# Designing a minibinder against the thioesterase YbgC

The surface this binder covers on YbgC, a bacterial acyl-CoA thioester hydrolase, has two parts. One is a beta strand whose backbone is available for pairing. The other is a neighboring patch of loop and helix, rich in tyrosines, that also carries an aspartate. The 91-residue starting binder lays its fourth strand along the former and its first helix across the latter.

Target sequence: MFVFDHQIRVRYAETDQMGYVYYGNYAAFYEIARTEMLRSTGISYKELEEMGVMLPVTEMKTKYLKPGKYDDLITIRVTIRKKPAVRIVFEYELFNESGELLNQGETTLVFVNMEKNKPCMPPQVFLDKMSKYFN

Starting binder: MRRRRRLAIEIIIENNGKYLIAIKDDDKLLFSLVIEPEDEKASVEVTDPDPGESLDPEMMFYINKLINYALTKDFKKLNKVFREFEEKFVS

Folding the sequences together gives this model.
């Protein structure tokens, strides 16, 4: 499996009047972390799109456990457990500096041929980059 | 005049006191909130088969309050916000 950690600092604009992260902003945190995870493989979202393949989110699940707060340094752990095919599933765990689990998420994304607007397998170069993390 | 949205809310109270709130558009589950009073957890599941669509911003404002009041154990405010949510969005 592939595991990747990324850190973000919660900004004031990302919080409500109670100083807690707006529930919808966790989706943006997930996106930041999975984007950097894919970039670290050598094949970014931008490069996939240049190859004519987009990767939209088709499903998201979020579990809120403890509130994130303004100025928290959050470690986002992203995991891909299954080798990507037409679908790729990302799992997320968000920890504060104390190591407390704040939030858990899962996003399902689908590789889409942009010209045909239909699901497709990822480009072979992407599968090759991913192969070392899976049996 | 508000654009019509035929939302249904299902509230299920399980034997352990757990609340499940589901918001549906026809039979499509848009949002579910699980509140576990003993552990004071909230869980949100969002299914979005059209990623360009989002919930009504006013609804999102109330959902954020429901989640954060549950997480901080402010059940008085949680119950008040839930009643306001019902009045505003339940058809």
């Amino acid at each position: 499996m592939f595991v990747f950690d990324h850190q973000i600092r919660v900004r004031y604009a990302e919080t409500d009047q109670m100083g807690y992260v707006y529930y919808g902003n966790y989706a943006a945190f997930y996106e930041i972390a999975r984007t950097e995870m894919l970039r670290s493989t050598g094949i970014s979202y931008k490069e996939l799109e240049e190859m004519g393949v987009m990767l939209p989110v088709t499903e998201m699940k979020t579990k809120y456990l403890k509130p994130g707060k303004y100025d928290d340094l959050i470690t986002i752990r992203v995991t891909i457990r299954k080798k990507p095919a037409v679908r790729i599933v990302f799992e997320y765990e968000l920890f504060n500096e104390s190591g407390e689990l704040l939030n858990q998420g899962e996003t399902t994304l689908v590789f889409v041929n942009m010209e045909k607007n239909k699901p497709c397998m990822p480009p072979q170069v992407f599968l090759d980059k991913m192969s070392k993390y899976f049996n | 005049m508000r654009r019509r949205r035929r939302l249904a809310i299902e509230i299920i109270i399980e034997n352990n006191g757990k609340y499940l709130i589901a918001i549906k558009d026809d039979d499509k589950l848009l949002f579910s909130l699980v509140i576990e009073p003993e552990d004071e957890k909230a869980s949100v599941e969002v299914t979005d088969p059209d990623p360009g669509e989002s919930l009504d911003p006013e609804m999102m404002f109330y959902i954020n309050k429901l989640i954060n009041y549950a997480l901080t154990k402010d059940f008085k405010k949680l119950n008040k916000v839930f009643r306001e949510f019902e009045e505003k969005f339940v058809s």

All structures and effects described here are computed predictions, not measurements. Each variant is made from the best design so far, called the parent, and compared with it. Mutations always refer to the binder.

1. The first variant is S43E+P57R+M60H. On the binder's strand, S43 only grazes target T62, K63 and Y64. On its helix, P57 has no lasting contact and M60 rests on target Y23. The variant is predicted to bind better and becomes the parent. E43 forms a salt bridge with target K63, while H60 keeps the packing on target Y23 and adds a hydrogen bond to it. R57 finds no steady partner, so the new polar contacts are the likeliest explanation, though their shares cannot be separated.

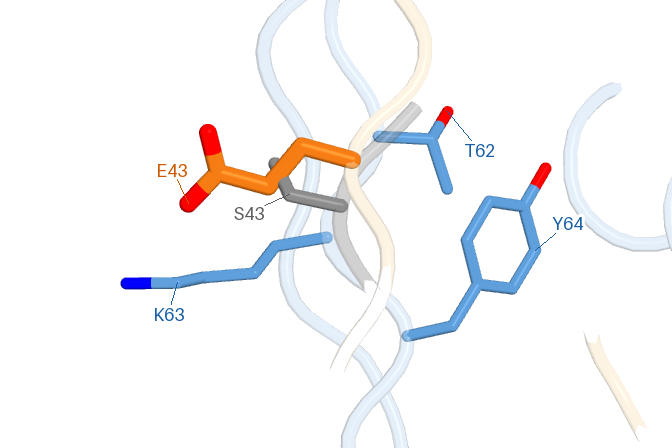
Binder S43E beside target T62, K63 and Y64, with the old side chain gray, the new one orange and target residues blue. Each close-up shows one of several predicted models, with close polar atoms joined by dashes; the text goes by what most predictions agree on, which may be fewer bonds.

2. In K41V+E45H+P49M, the outgoing K41 brushes target Y64 and L65, E45 lies against target K61, and the loop residue P49 touches target V57. Predicted binding is stronger, and all three mutations are carried forward. V41 meets target K63, H45 packs against target E59 and K61 and hydrogen bonds to the glutamate, and M49 spreads over target V57, T58 and M60. Replacing an acid near target E59 with a hydrogen bond partner may help, as may methionine's longer reach.

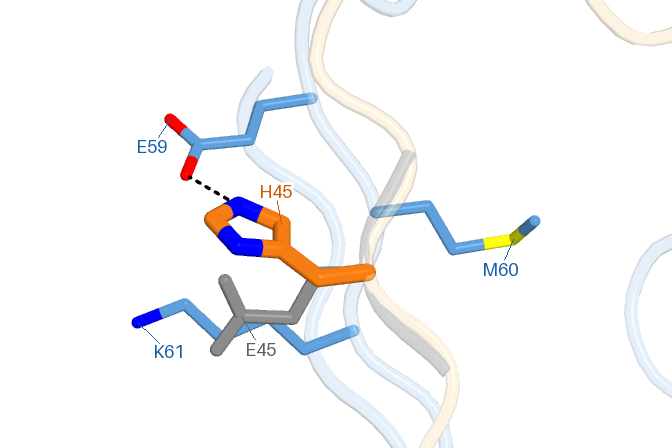
Binder E45H with target E59, M60 and K61.

3. H60L changes a helix histidine that packs against and hydrogen bonds to target Y23, and also makes a backbone hydrogen bond to target Y22. The mutation is predicted to be strongly deleterious. Leucine still touches target Y23, but the hydrogen bonds are gone. Since nothing else is mutated, this suggests that the site rewards a polar partner for the tyrosine, and that hydrophobic contact alone is a poor substitute.

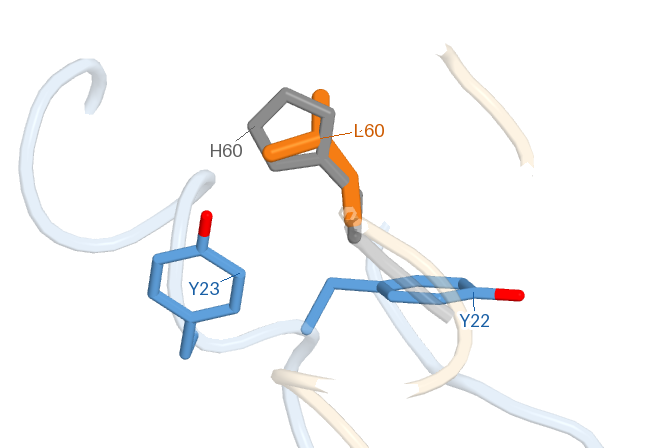
Binder H60L with target Y22 and Y23.

4. V44E alters a strand valine that pairs its backbone with target T62 and leans on target Y64. This variant underperforms in silico. E44 keeps the pairing, reaches target Y23 and hydrogen bonds to target Y64, while binder M49 loses touch with target M60. The new bond probably does not repay the cost of pulling a charged group out of water and placing it among aromatic rings.

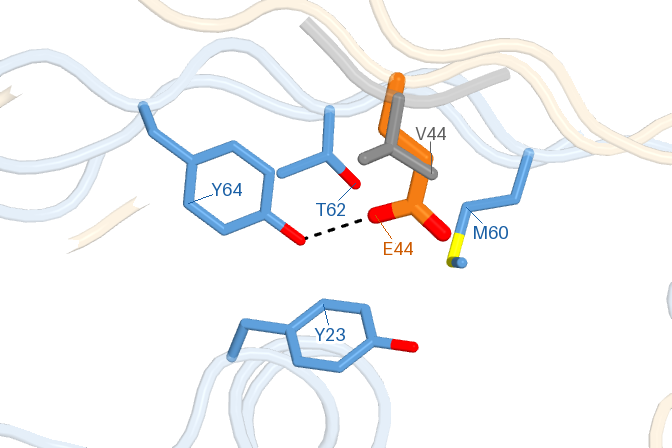
Binder V44E with target Y23, M60, T62 and Y64.

5. I63A+I67V+L71F reshapes the hydrophobic face of the binder's helix. In the parent, I63 touches target Y23, I67 spans target Y23 and Y64, and L71 nestles against target Y64, L65, K66 and P67. Predicted binding is weaker. All three replacements keep those partners and F71 adds target Y20, although binder Y69 loses target M18. The contacts do not single out a cause, but the altered side-chain shapes may fit less snugly.

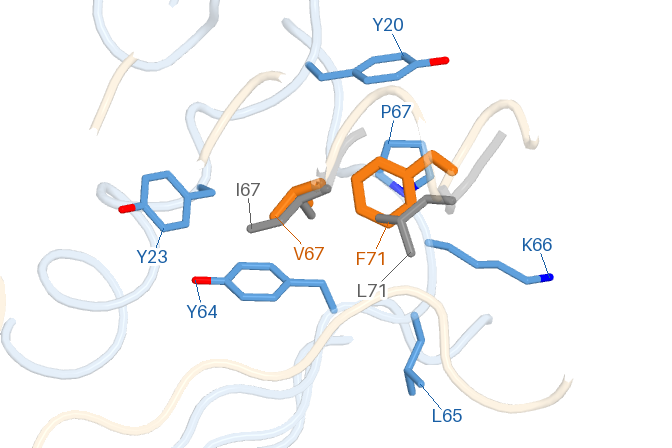
Binder L71F and I67V with target Y20, Y23, Y64, L65, K66 and P67.

6. E40G removes a strand side chain that only skims target Y64 and L65. The mutation is predicted to be beneficial and joins the parent. Glycine itself hardly meets the target, but its binder neighbor V41 shifts from target K63 to L65. Extra backbone freedom or the loss of a charge may let the strand settle differently, though the contacts offer no clear explanation.

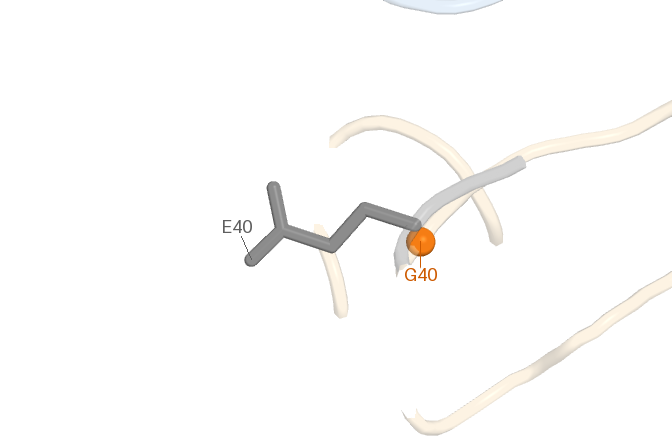
Binder E40G, with no target residue near enough to be drawn.

7. Next comes M1H+N64H+N68K. Binder M1 has no steady contact, whereas both asparagines hydrogen bond to target D16. N64 also packs against target Y22 and Y23 and bonds to the latter's backbone, and N68 touches target Y20. The combination is predicted to be neutral, so the parent stays. H64 reproduces the asparagine's contacts, and K68 forms a salt bridge with target D16 while still touching Y20. Both keep the aspartate partnered, which may be why little changes.

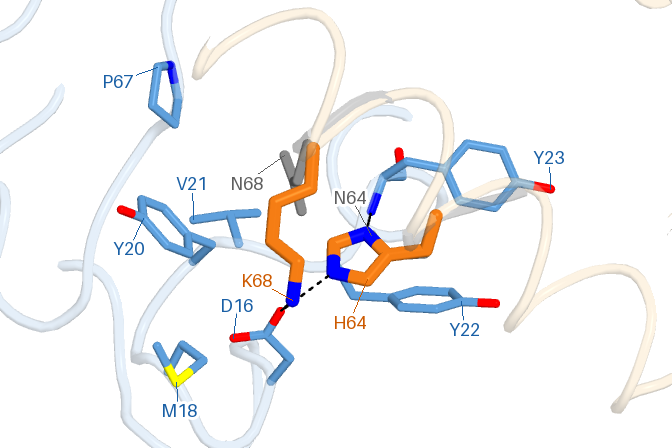
Binder N64H and N68K with target D16, M18, Y20, V21, Y22, Y23 and P67.

8. D26R reverses the charge of a binder loop residue that has no lasting contact with the target. Predicted binding is about the same, and the mutation is not kept. Arginine finds no partner either, so this position probably lies too far from the interface for its charge to matter much.

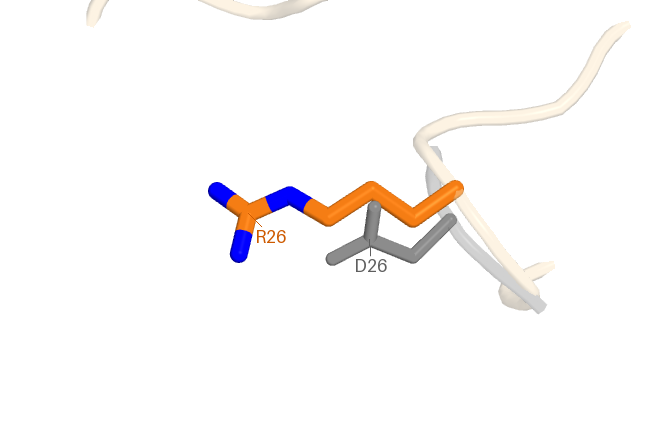
Binder D26R, with no target residue within drawing range.

9. A42D+V46T+N68M involves both strand and helix. Binder A42 and V46 make backbone hydrogen bonds with target Y64 and M60, respectively, and N68 bonds to target D16. The variant is predicted to bind worse. Neither D42 nor T46 holds its backbone pairing, and binder H45 lets go of target E59. M68 lies against target M18 and Y20 but offers D16 no hydrogen bond. A loosened strand and a neglected aspartate could each contribute.

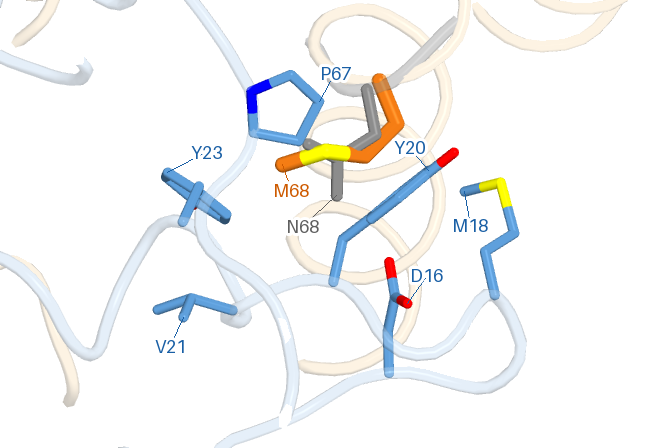
Binder N68M with target D16, M18, Y20, V21, Y23 and P67.

10. In M49L+N64M+I67V, the original M49 covers target V57, T58 and M60, N64 bonds to target D16 and the Y23 backbone, and I67 touches target Y23 and Y64. Together the mutations are predicted to be harmful. L49 reaches only target T58, M64 sits among the same neighbors without hydrogen bonding, and V67 keeps both tyrosines. The lost bonds and the loop's reduced coverage are both plausible causes.

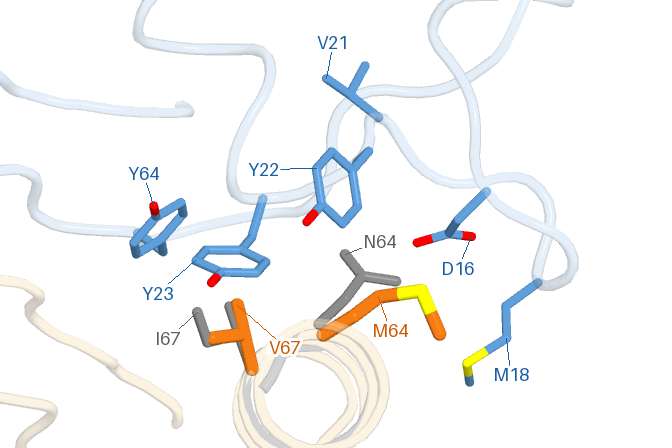
Binder N64M and I67V with target D16, M18, V21, Y22, Y23 and Y64.

11. H45F+I63F+I67T replaces the histidine that lies on target E59 and K61, along with both isoleucines that touch target Y23. The result is a tie in silico, and the parent is retained. F45 keeps the packing but loses the hydrogen bond to target E59, while F63 and T67 keep their tyrosine contacts. Binder D48 gains a backbone bond with target T58, and binder V44 reaches target Y23. These gains may offset the loss, or the histidine's bond may matter little.

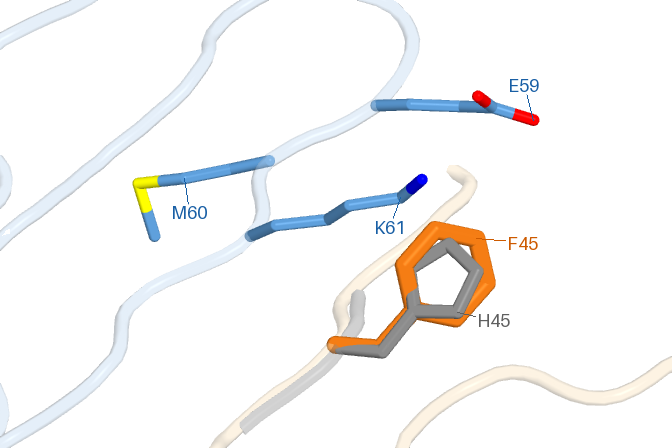
Binder H45F with target E59, M60 and K61.

12. With F31L+E43D+L71G, the residues at stake are F31, which grazes target Y23, E43, which forms a salt bridge with target K63, and L71, which covers target Y64 through P67. Predicted binding weakens. D43 preserves the salt bridge and L31 gives up only a marginal contact, but G71 retains almost none of the leucine's packing. The missing leucine is the leading suspect, although it is not tested alone.

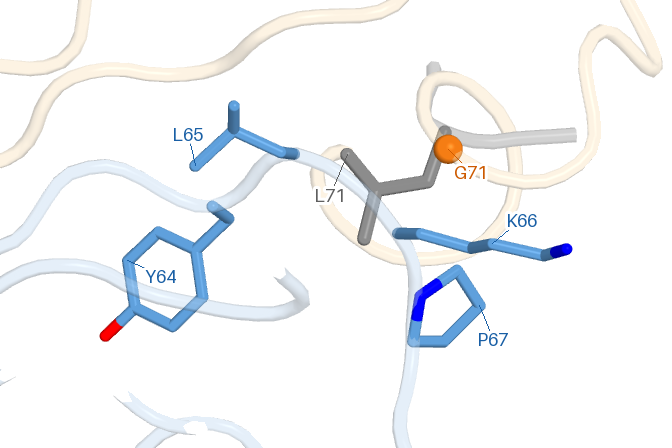
Binder L71G with target Y64, L65, K66 and P67.

13. T47L+N68F+L71A swaps out a loop threonine resting on target E59, an asparagine contacting target D16 and Y20, and the same leucine. The set is predicted to be deleterious. L47 and A71 scarcely reach the target. F68 packs against target M18, Y20 and P67 but has no hydrogen bond to D16. The added aromatic surface apparently cannot make up for the polar contact and packing given away.

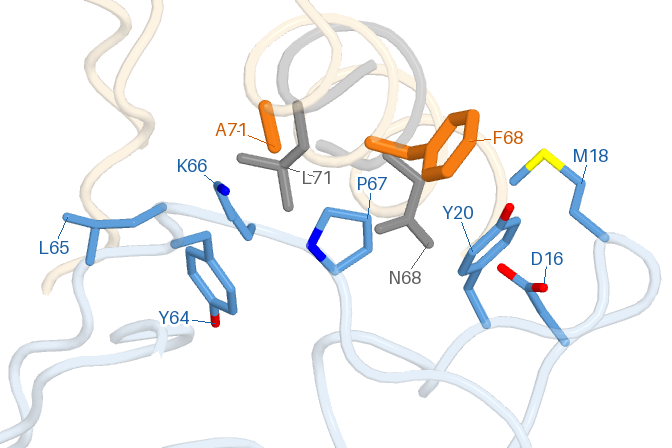
Binder N68F and L71A with target D16, M18, Y20 and Y64 through P67.

14. N64H now appears alone, replacing the asparagine that bonds to target D16 and the Y23 backbone. It is predicted to be harmless, with no gain to change the parent. Histidine makes the same hydrogen bonds and still packs against target Y22 and Y23, although binder Y69 slips off target M18. As in variant 7, the ability to supply those bonds seems to count for more than the exact side chain.

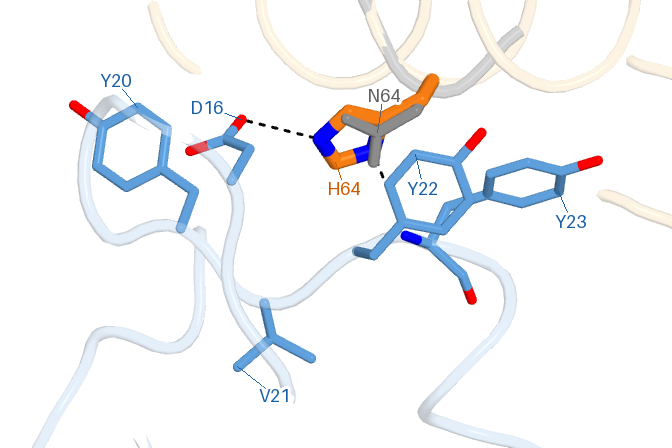
Binder N64H with target D16, Y20, V21, Y22 and Y23.

15. T72I changes a helix threonine that sits against target Y20. The predicted effect is neutral, and the parent keeps its threonine. Isoleucine touches the same ring and adds no other partner. Both side chains branch close to the backbone, so they may present a similar shape, and the threonine's hydroxyl appears dispensable.

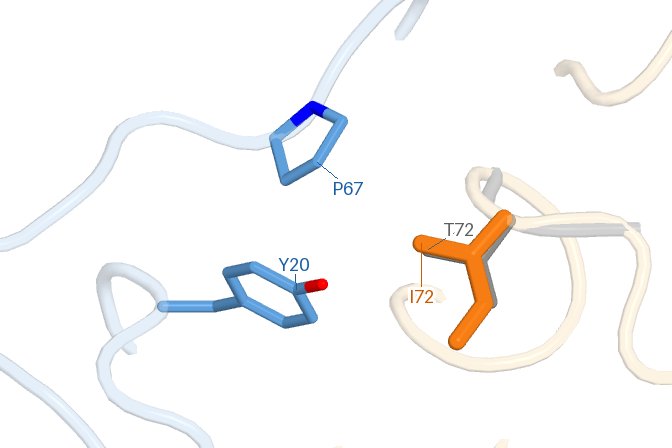
Binder T72I with target Y20 and P67.

16. In V46I+I67L+L71R, the parent's V46 pairs with the backbone of target M60, I67 bridges target Y23 and Y64, and L71 lies along target Y64 through P67. The variant is predicted to bind far worse. I46 keeps the pairing and adds packing, L67 still meets both tyrosines, and R71 loses target L65. These modest contact changes do not explain so large a drop. One possibility is that arginine's charge is costly in a largely hydrophobic site beside target K66, though the other mutations may also fit poorly.

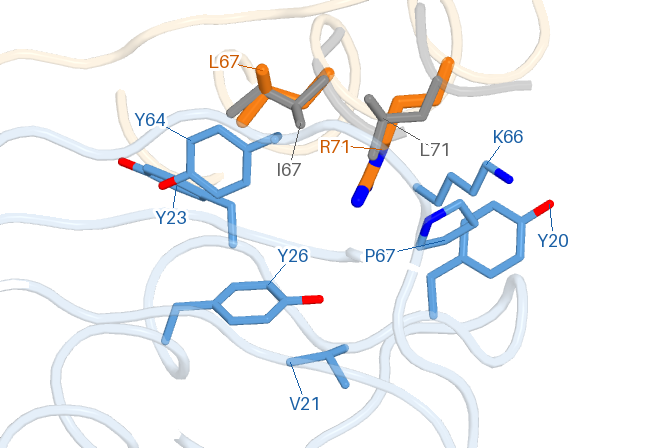
Binder L71R and I67L with target Y20, V21, Y23, Y26, Y64, K66 and P67.

17. A42P+N64D+I67F changes the alanine paired with target Y64, the asparagine bonded to target D16 and the Y23 backbone, and the isoleucine against target Y23 and Y64. Predicted binding is much weaker. D64 loses the bond to target D16 and places a negative charge beside it, making repulsion a likely factor. P42 and F67 keep their partners, but binder L71 loses target L65 and K66, so the rigid proline or bulky ring may also disturb the fit.

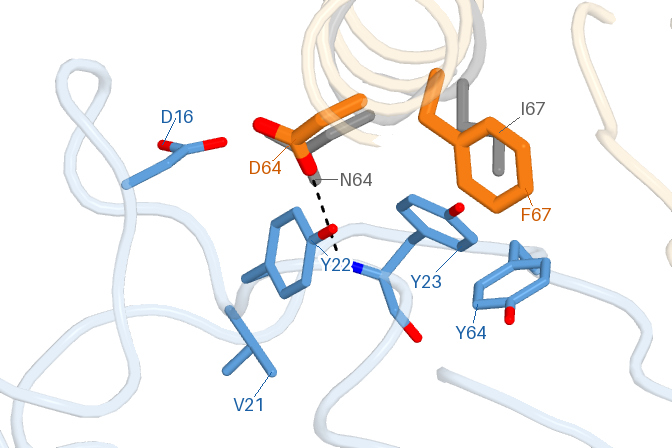
Binder N64D and I67F with target D16, V21, Y22, Y23 and Y64.

18. V41K+E43S+H45E returns three strand positions to their starting residues. In the parent, V41 touches target L65, E43 pairs its charge with target K63, and H45 hydrogen bonds to target E59. The reversion underperforms in silico. K41, S43 and E45 still rest on target L65, K63 and K61, respectively, but the salt bridge and the contact with target E59 disappear. This supports the idea that matching the charges along the target strand helps, without isolating any one mutation.

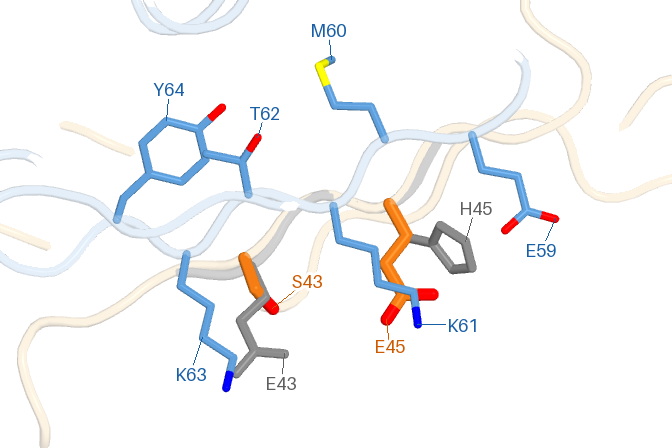
Binder H45E and E43S with target E59 through Y64.

The best design overall is variant 6, which carries E40G+K41V+S43E+E45H+P49M+P57R+M60H. It is predicted to bind far better than the starting binder, and its interface is modelled with confidence.

Final binder: MRRRRRLAIEIIIENNGKYLIAIKDDDKLLFSLVIEPEDGVAEVHVTDMDPGESLDREMHFYINKLINYALTKDFKKLNKVFREFEEKFVS

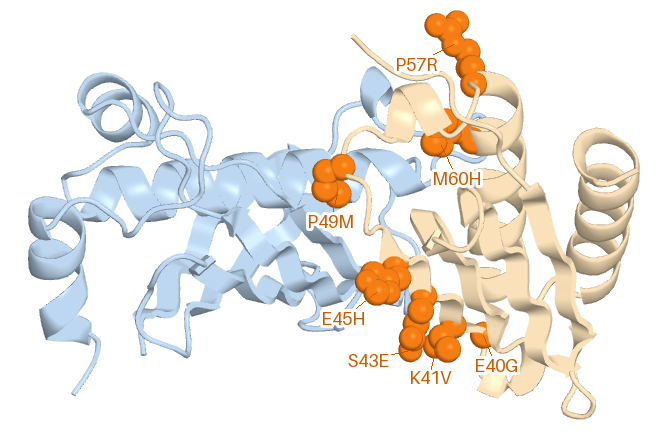
The whole final complex, with the target pale blue, the binder pale orange and side chains that differ from the start as orange spheres.

Along the target's strand, the predictions favor backbone pairing from binder positions 42, 44 and 46 to target Y64, T62 and M60, with small nonpolar side chains such as alanine and valine. Between them, they favor an acid at 43 facing target K63 and a ring such as histidine at 45, over target E59 and K61. Glycine at binder position 40 is predicted to help by itself, whereas V41 and M49 are supported only as part of a group.

On the binder's helix, the clearest preference is for histidine at 60, hydrogen bonding to target Y23. The predictions also favor hydrogen bond donors facing target D16, meaning asparagine or histidine at 64 and asparagine or lysine at 68. Isoleucines at 63 and 67 cover the target's tyrosines, with some room for alternatives. Leucine is favored at 71, since every variant replacing it does worse in silico, though always alongside other mutations.

The computed results argue most directly against glutamate at binder position 44 and leucine at 60. Less directly, they discourage an acid at 42 or 64, purely hydrophobic side chains facing target D16, and a tiny, aromatic or charged residue at 71. Overall, they favor a binder that keeps the strands paired, covers the target's hydrophobic patches closely and gives its polar groups suitable partners.